# Sequence changes in a nanobody designed against a Rhodobacterales STAS domain-containing protein

The target was a STAS domain-containing protein from Rhodobacterales.

Target sequence: MPDIHFHALGPGRARSGEDPLIPFLIGARHAPVTISARDVPRLDAHRLQVLLVAQRQWAADGAEFRLTDLSPGFRDGLERLGLDGDHFDGEVQA

Starting nanobody, numbered sequentially along the chain: QVQLQESGGGLVQAGGSLRLSCAASGSDSIPNMMGWYRQAPGKLRELVAAIDSGSFTIYADSVKGRFTISRDNAKNTVYLQMNSLKAEDTAVYYCNALLFIEKALYDYWGQGTQVTVSS

In silico complex, binder last:
């Protein structure tokens, strides 16, 4: 079984400018990852940009990228930014 | 070190147009995503539009159909064409770039350019 790196997104970004998502992605590069949004009631636009960049980078690397447990508020945020609410629910696109 | 230089801001009448530019310098790598945020006085900074190194774009609902983001990878420059401007578009506009390379993810911001839309 491949090792799966797991990260749970916090409800918001750290006030000091440290987002634990970033060191997680750096450390998990080239490995399959699963990121849970269970604790995220509202989508932060900058965090979304990081997730979008990661999704495409993992696709280019040939590694699995999964974002799971999206709340309705998170999905509404995706739609307010012109993405389908199910943008992350399927296959990773290159 | 990547530096982002915005230009194209200014004063414009409602219904008018402006084109913002942001040139990225100091890197051999093309940022994975570039975009524009804006912040009006007393408000939180909000994403306006972003574009990846290809043609994938996102837009805030409030600007969709009026603003167009585009990118010239050869010049490492992102543009924001702003049409049908409204008073609520008044803000400082910031260029942003994300660069994800093997062992680092870099988050760069410009100094901002003021856009003022008069009635």

All structures, and every judgment of whether a change strengthened, weakened or maintained binding, were computed rather than measured.

## Step 1: N32G, N96L, L105I and D107Y

With N32G, N96L, L105I and D107Y, the nanobody ranked far worse than the starting sequence. Binder Asn32 had rested against target Val53, binder Asn96 and Asp107 had hydrogen-bonded to target Gln49 and His46, respectively, and binder Leu105 had made only light contact. No reliable complex was predicted, and the effects of the individual changes could not be separated.

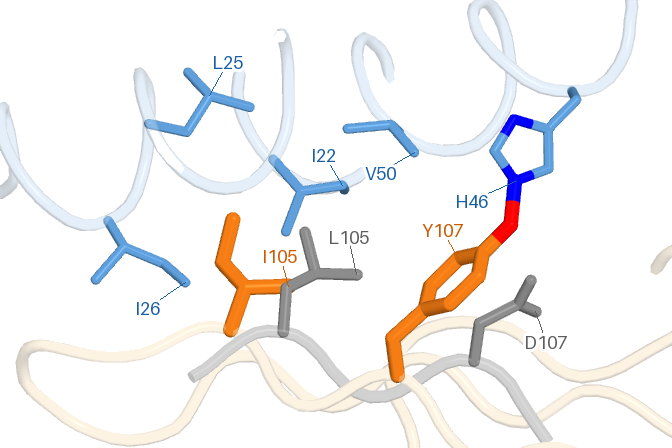
L105I and D107Y, with old side chains in gray, new ones in orange, and target Ile22, Ile26, His46 and Val50 in blue. Only one of the repeated predictions is pictured each time, with dashes for its possible hydrogen bonds; the text goes by what most predictions agree on, which may be fewer bonds.

## Step 2: F100D

The single change F100D ranked far worse than the parent sequence, still the starting design. In the binder's CDR3 loop, Phe100 had packed against target Leu25, Val53, Gln57 and Trp58. The aspartate variant could not be placed with confidence, probably because a short, charged side chain covered this largely nonpolar patch poorly and was costly to remove from water.

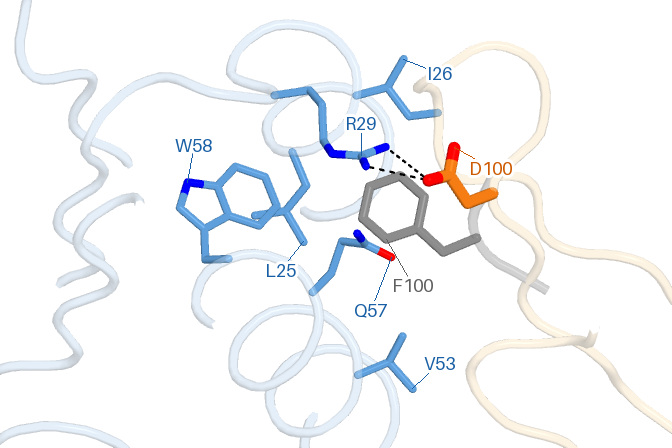
F100D beside target Leu25, Val53, Gln57 and Trp58.

## Step 3: N32H, M33E, I101Y and K103F

Combining N32H, M33E, I101Y and K103F gave a much worse ranking and no dependable binding geometry. In CDR1, binder Met33 had lain against target Gln49, Leu52 and Val53, with binder Asn32 also meeting Val53. Binder Ile101 and Lys103 had only grazed the target. A charge at position 33, facing nonpolar side chains, was a plausible cause but was not tested alone.

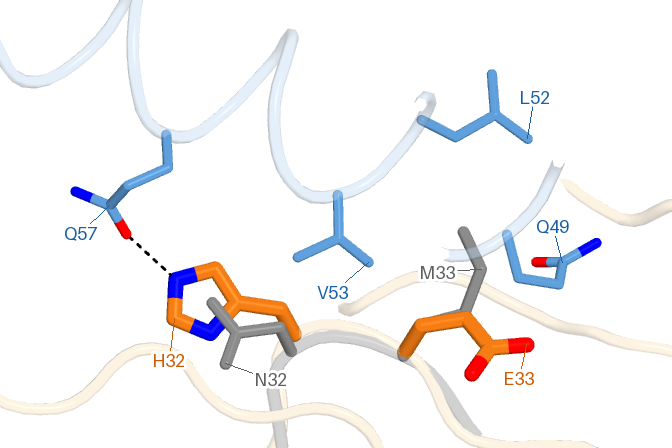
M33E and N32H with target Gln49, Leu52, Val53 and Gln57.

## Step 4: I58L, Y59H, F100V and K103L

The variant carrying I58L, Y59H, F100V and K103L ranked far worse, and its position on the target was uncertain. In CDR2, binder Ile58 had contacted target Leu83, and binder Tyr59 had shared a main-chain hydrogen bond with target Leu81. Reshaping position 58 or shrinking Phe100 to valine may have loosened the packing, whereas binder Lys103 had little contact to lose.

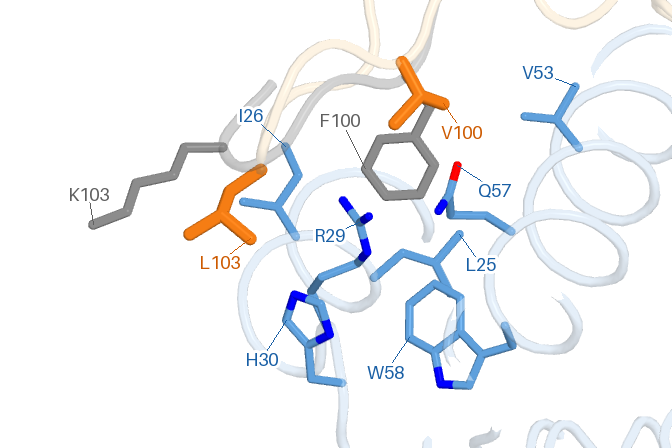
F100V and K103L near target Ile26, Val53, Gln57 and Trp58.

## Step 5: D52W, F56Y, E102D and A104E

Together, D52W, F56Y, E102D and A104E ranked much worse and yielded no credible complex. Binder Asp52 had formed a salt bridge with target Arg56, which a bulky, neutral tryptophan could not reproduce. That loss may have contributed, but the step also altered binder Phe56, which had packed against target Leu52, Leu83 and His87, binder Glu102, which had hydrogen-bonded to target His30, and the binder's peripheral Ala104.

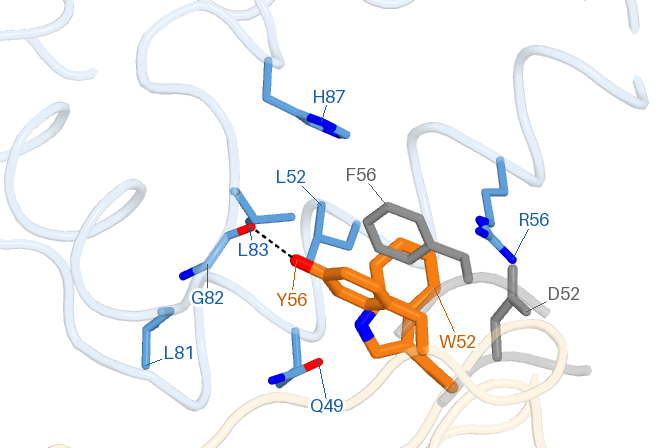
D52W and F56Y with target Leu52, Arg56, Leu83 and His87.

## Step 6: F56T and Y59F

The pair F56T and Y59F ranked better, and this variant became the parent sequence. Binder Thr56 exchanged the aromatic packing of phenylalanine for a hydrogen bond to target Arg56. Binder Phe59 kept the main-chain bond to target Leu81, which did not require the tyrosine hydroxyl.

Nearby, binder Ile58 gained contact with target Leu81, and binder Lys64 formed hydrogen bonds to the backbone of target Glu79 and Arg80. These gains may have outweighed the loss of the bond from binder Glu102 to target His30 and of some packing against target His46 and Arg80. Neither change could be credited alone.

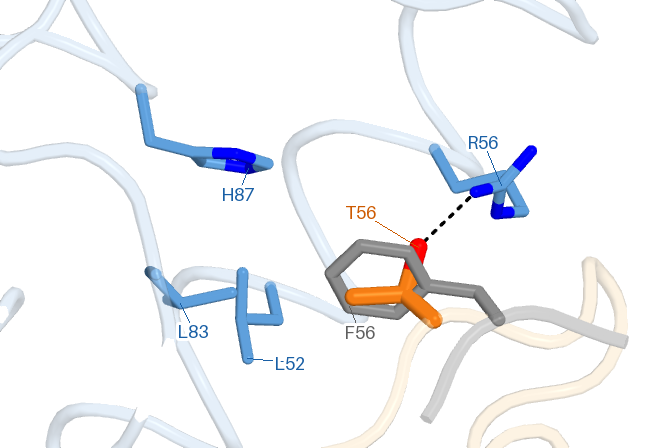
F56T among target Leu52, Arg56, Leu83 and His87.

## Step 7: E102A

E102A ranked worse than the new parent sequence. Binder Glu102 had hydrogen-bonded to target Arg29 through its backbone, and alanine kept that bond, so the contacts did not explain the result. Removing a negative charge near the arginine may have cost some electrostatic attraction.

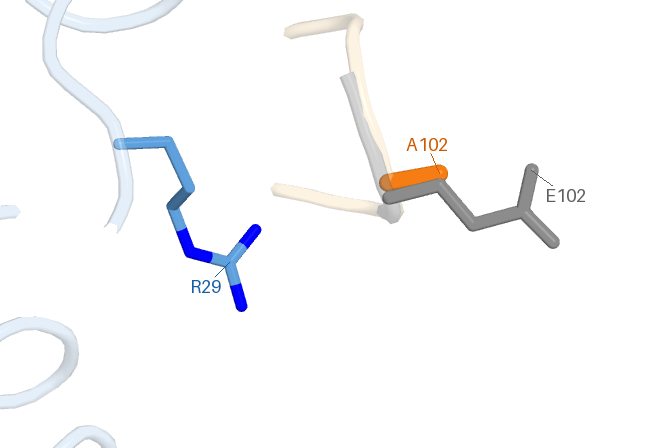
E102A next to target Arg29.

## Step 8: M33I, A50T, F59L and D107E

A far worse ranking followed M33I, A50T, F59L and D107E, with no well-defined complex. Binder Met33 had packed against target Gln49 and Leu52, and binder Ala50 had just reached Gln49, so branched replacements may have crowded this area. The changes at binder Phe59 and Asp107, previously hydrogen-bonded to target Leu81 and His46, could also have contributed.

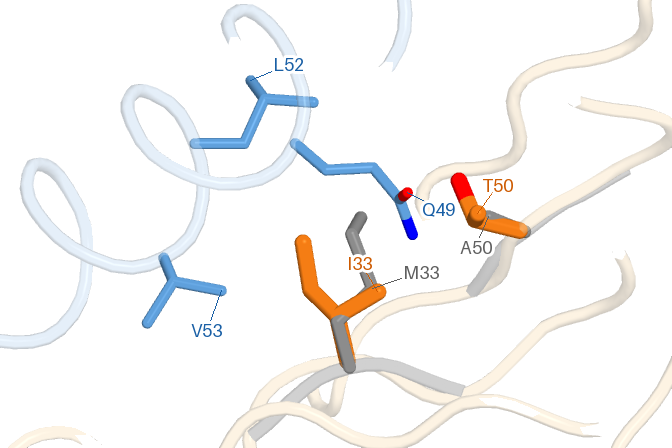
M33I and A50T facing target Gln49, Leu52 and Val53.

## Step 9: N32L, M33Q, F100Q and A104Y

The set N32L, M33Q, F100Q and A104Y ranked much worse and left the binding mode unresolved. In the parent sequence, binder Phe100 spanned target Leu25, Ile26, Arg29, Val53, Gln57 and Trp58, while binder Asn32 and Met33 lay along the target helix bearing Gln49 and Val53. Polar glutamines at 33 and 100 probably suited these surfaces poorly, although neither was isolated.

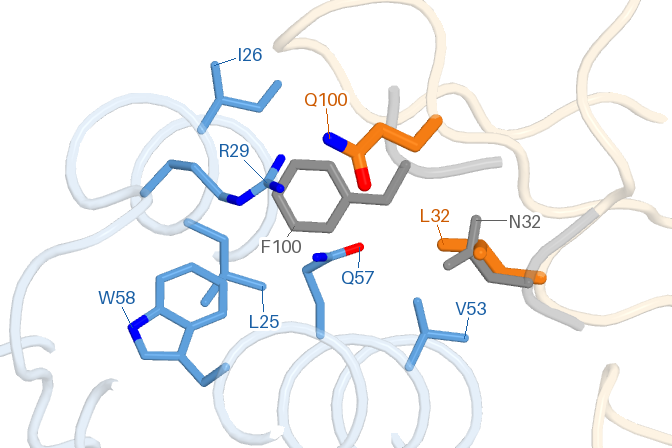
F100Q and N32L with target Leu25, Val53, Gln57 and Trp58.

## Step 10: I58L, L98R, K103Q and D107Q

After I58L, L98R, K103Q and D107Q, the design ranked worse. Binder Leu58 shifted from target Leu81 toward Gln49 and Leu52. Binder Arg98 hydrogen-bonded to target His46 and Gln49 but gave up leucine's packing against Val50 and Val53. Meanwhile, binder positions 37 and 107 lost their bonds to His46, and binder Asn96 lost its bond to Gln49. The arginine may therefore have displaced existing polar partners while sacrificing nonpolar contact.

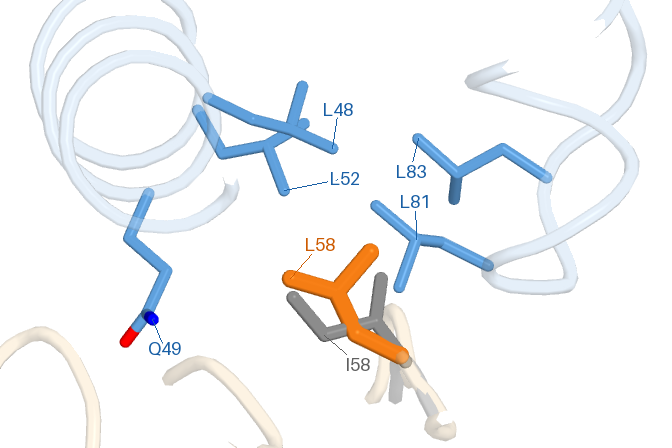
I58L with target Leu48, Gln49, Leu52, Leu81 and Leu83.

## Step 11: I58H

On its own, I58H ranked far worse. Binder Ile58 had sat against a cluster of target leucines, Leu48, Leu81 and Leu83, and with histidine no trustworthy arrangement emerged. A flat, polar imidazole was probably a poor match for side chains that offered it no hydrogen-bond partner.

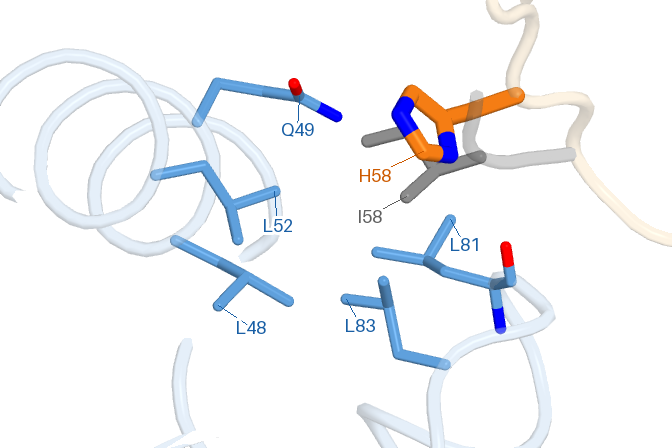
I58H beside target Leu48, Leu52, Leu81 and Leu83.

## Step 12: D52N and D107G

Introducing D52N and D107G made the ranking much worse. Binder Asn52 only brushed target Arg56, where aspartate had formed a salt bridge, and binder Gly107 lost the hydrogen bond to target His46. Binder Ser53 gained a bond to Arg56, but binder Tyr37, Thr56 and Asn96 lost hydrogen bonding. Because asparagine is close to aspartate in size, the result suggested a role for charge at 52, though D107G could have shared responsibility.

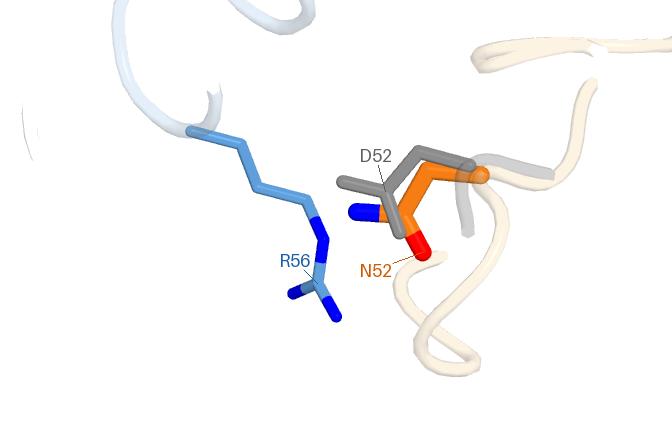
D52N opposite target Arg56.

## Step 13: S53R, T56S, F100Y and K103Y

S53R, T56S, F100Y and K103Y jointly ranked worse. Binder Ser56 preserved the hydrogen bond to target Arg56, while binder Arg53 found no lasting partner and Tyr103 made only glancing contact. Binder Tyr100 bonded to the backbone of target Leu25 but no longer packed against Leu25, Ile26 or Arg29. Either this reduced packing or a new positive charge near target Arg56 could have lowered the ranking.

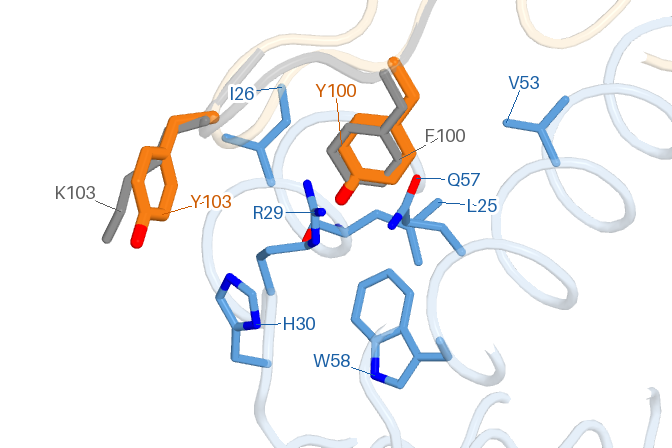
F100Y and K103Y near target Leu25, Ile26, Arg29, His30 and Trp58.

## Step 14: T56I

With T56I alone, the design ranked better and was carried forward as the parent sequence. Binder Ile56 packed against target Leu52 in place of threonine's hydrogen bond to target Arg56. The improvement came despite the loss of binder Tyr37's bond to the target His46 backbone and of binder Leu105's contact with target Ile26. Since both residues are beta-branched, the comparison suggested that nonpolar contact was worth more here than the hydroxyl's bond.

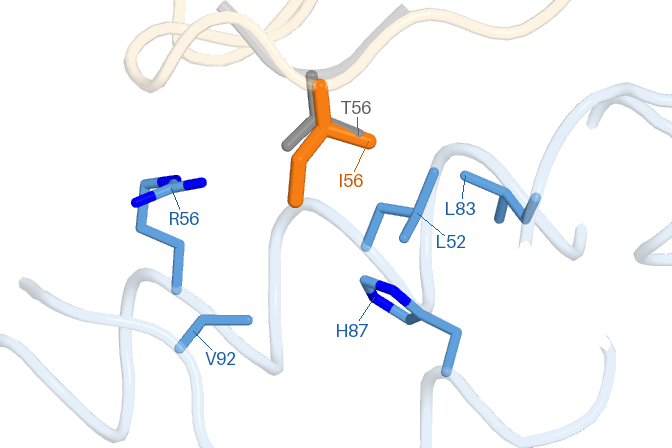
T56I among target Leu52, Arg56, Leu83, His87 and Val92.

## Step 15: I58F

The change I58F ranked far worse than the updated parent sequence. Binder Phe58 retained contact with target Leu48, Leu81 and Leu83 and extended to Gln49 and Leu52, while binder Ile56 lost its packing against Leu52. The larger ring may have competed with its neighbor for space, so touching more of the target did not mean a better fit.

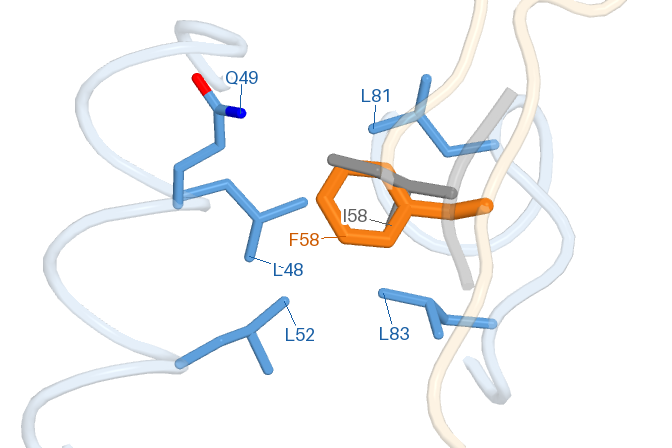
I58F with target Leu48, Gln49, Leu52, Leu81 and Leu83.

## Step 16: A50G, I58F, L98N and D107H

The combination of A50G, I58F, L98N and D107H ranked much worse. Binder Phe58 again reached target Leu52, and binder Ile56 again lost it. Binder Gly50 made no persistent contact, Asn98 gave up leucine's packing against target Gln49, Val50 and Val53, and binder His107 lacked the bond to target His46. Any room freed by the smaller residues evidently did not rescue I58F.

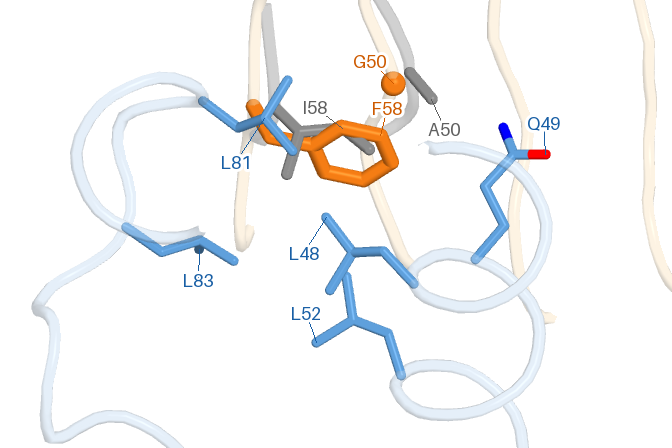
I58F and A50G near target Leu48, Gln49, Leu52 and Leu81.

## Step 17: A50V and T57I

Pairing A50V with T57I produced a far worse ranking. Binder Val50 pressed against target Gln49, which alanine had scarcely reached, while binder Ile57 stayed marginal. Despite some regained contacts elsewhere, binder Met33 lost target Val53, and binder Ile58 lost target Leu48 and Leu83. Added bulk may have pushed these nonpolar surfaces apart.

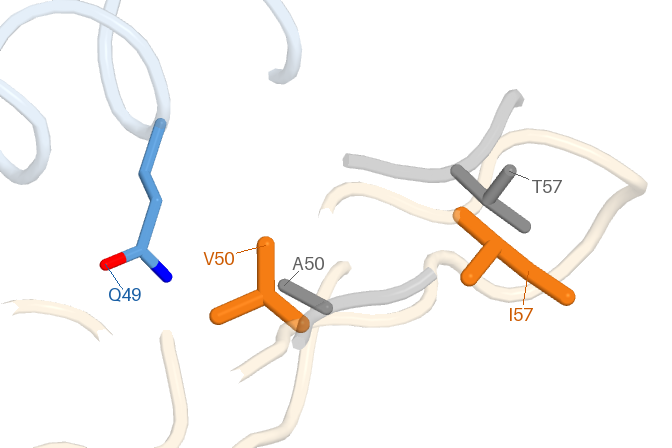
T57I and A50V with target Gln49.

## Step 18: S55G, F100L, I101T and D107Q

The variant with S55G, F100L, I101T and D107Q ranked better, and all four changes were retained. Binder Leu100 covered less than phenylalanine but still packed against target Val53 and Gln57. Binder Gln107 only skimmed target His46, and position 55 remained out of steady contact.

Target Arg29 gained a hydrogen bond with the backbone of binder Thr101 and a salt bridge with binder Glu102. Binder Asp52 and Leu105 added packing against target Arg56 and Ile22, while binder Lys64 and Leu98 lost some packing. A modest resettling of CDR3 could have explained the improvement, but no single change was isolated.

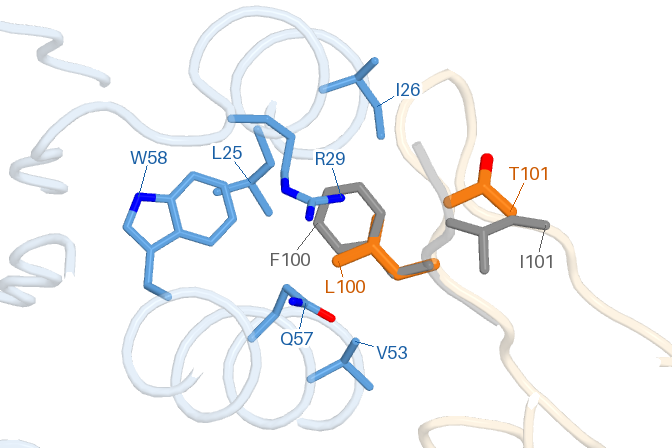
F100L and I101T beside target Arg29, Val53, Gln57 and Trp58.

## The design with S55G, F56I, Y59F, F100L, I101T and D107Q

The best design combined the changes from steps 6, 14 and 18. It ranked far better than the start, and its interface was predicted with confidence.

Final sequence: QVQLQESGGGLVQAGGSLRLSCAASGSDSIPNMMGWYRQAPGKLRELVAAIDSGGITIFADSVKGRFTISRDNAKNTVYLQMNSLKAEDTAVYYCNALLLTEKALYQYWGQGTQVTVSS

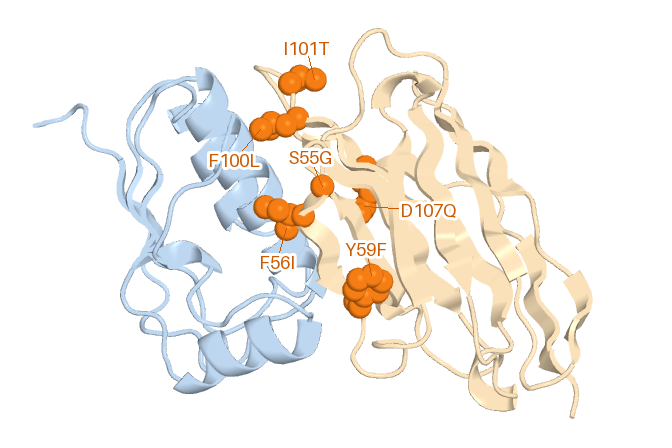
The whole final complex, with the target in pale blue, the binder in pale orange and side chains that differ from the start as orange spheres.

The predictions favored closely fitted aliphatic side chains against the target's leucine-rich surface: binder Ile58 against target Leu48, Leu81 and Leu83, and binder Ile56 against target Leu52. Binder Met33 covered target Gln49, Leu52 and Val53, and position 100 suited a sizable nonpolar residue, leucine or phenylalanine, over target Val53 and Gln57.

Around this core, the predictions favored acidic binder residues opposite target arginines, Asp52 with Arg56 and Glu102 with Arg29. Binder framework residues Tyr37 and Lys64 added hydrogen bonds, as did the backbone at positions 59 and 101. The hydrogen bond from binder position 107 to target His46 was dispensable in the final context.

The clearest changes to avoid, each tested alone, were histidine or phenylalanine at binder position 58, aspartate at 100 and alanine at 102. Less directly, the combined changes argued for keeping binder Met33, Asp52, Leu98 and the small Ala50, and against extra bulk or hydrogen bonds that came at the expense of the central nonpolar packing.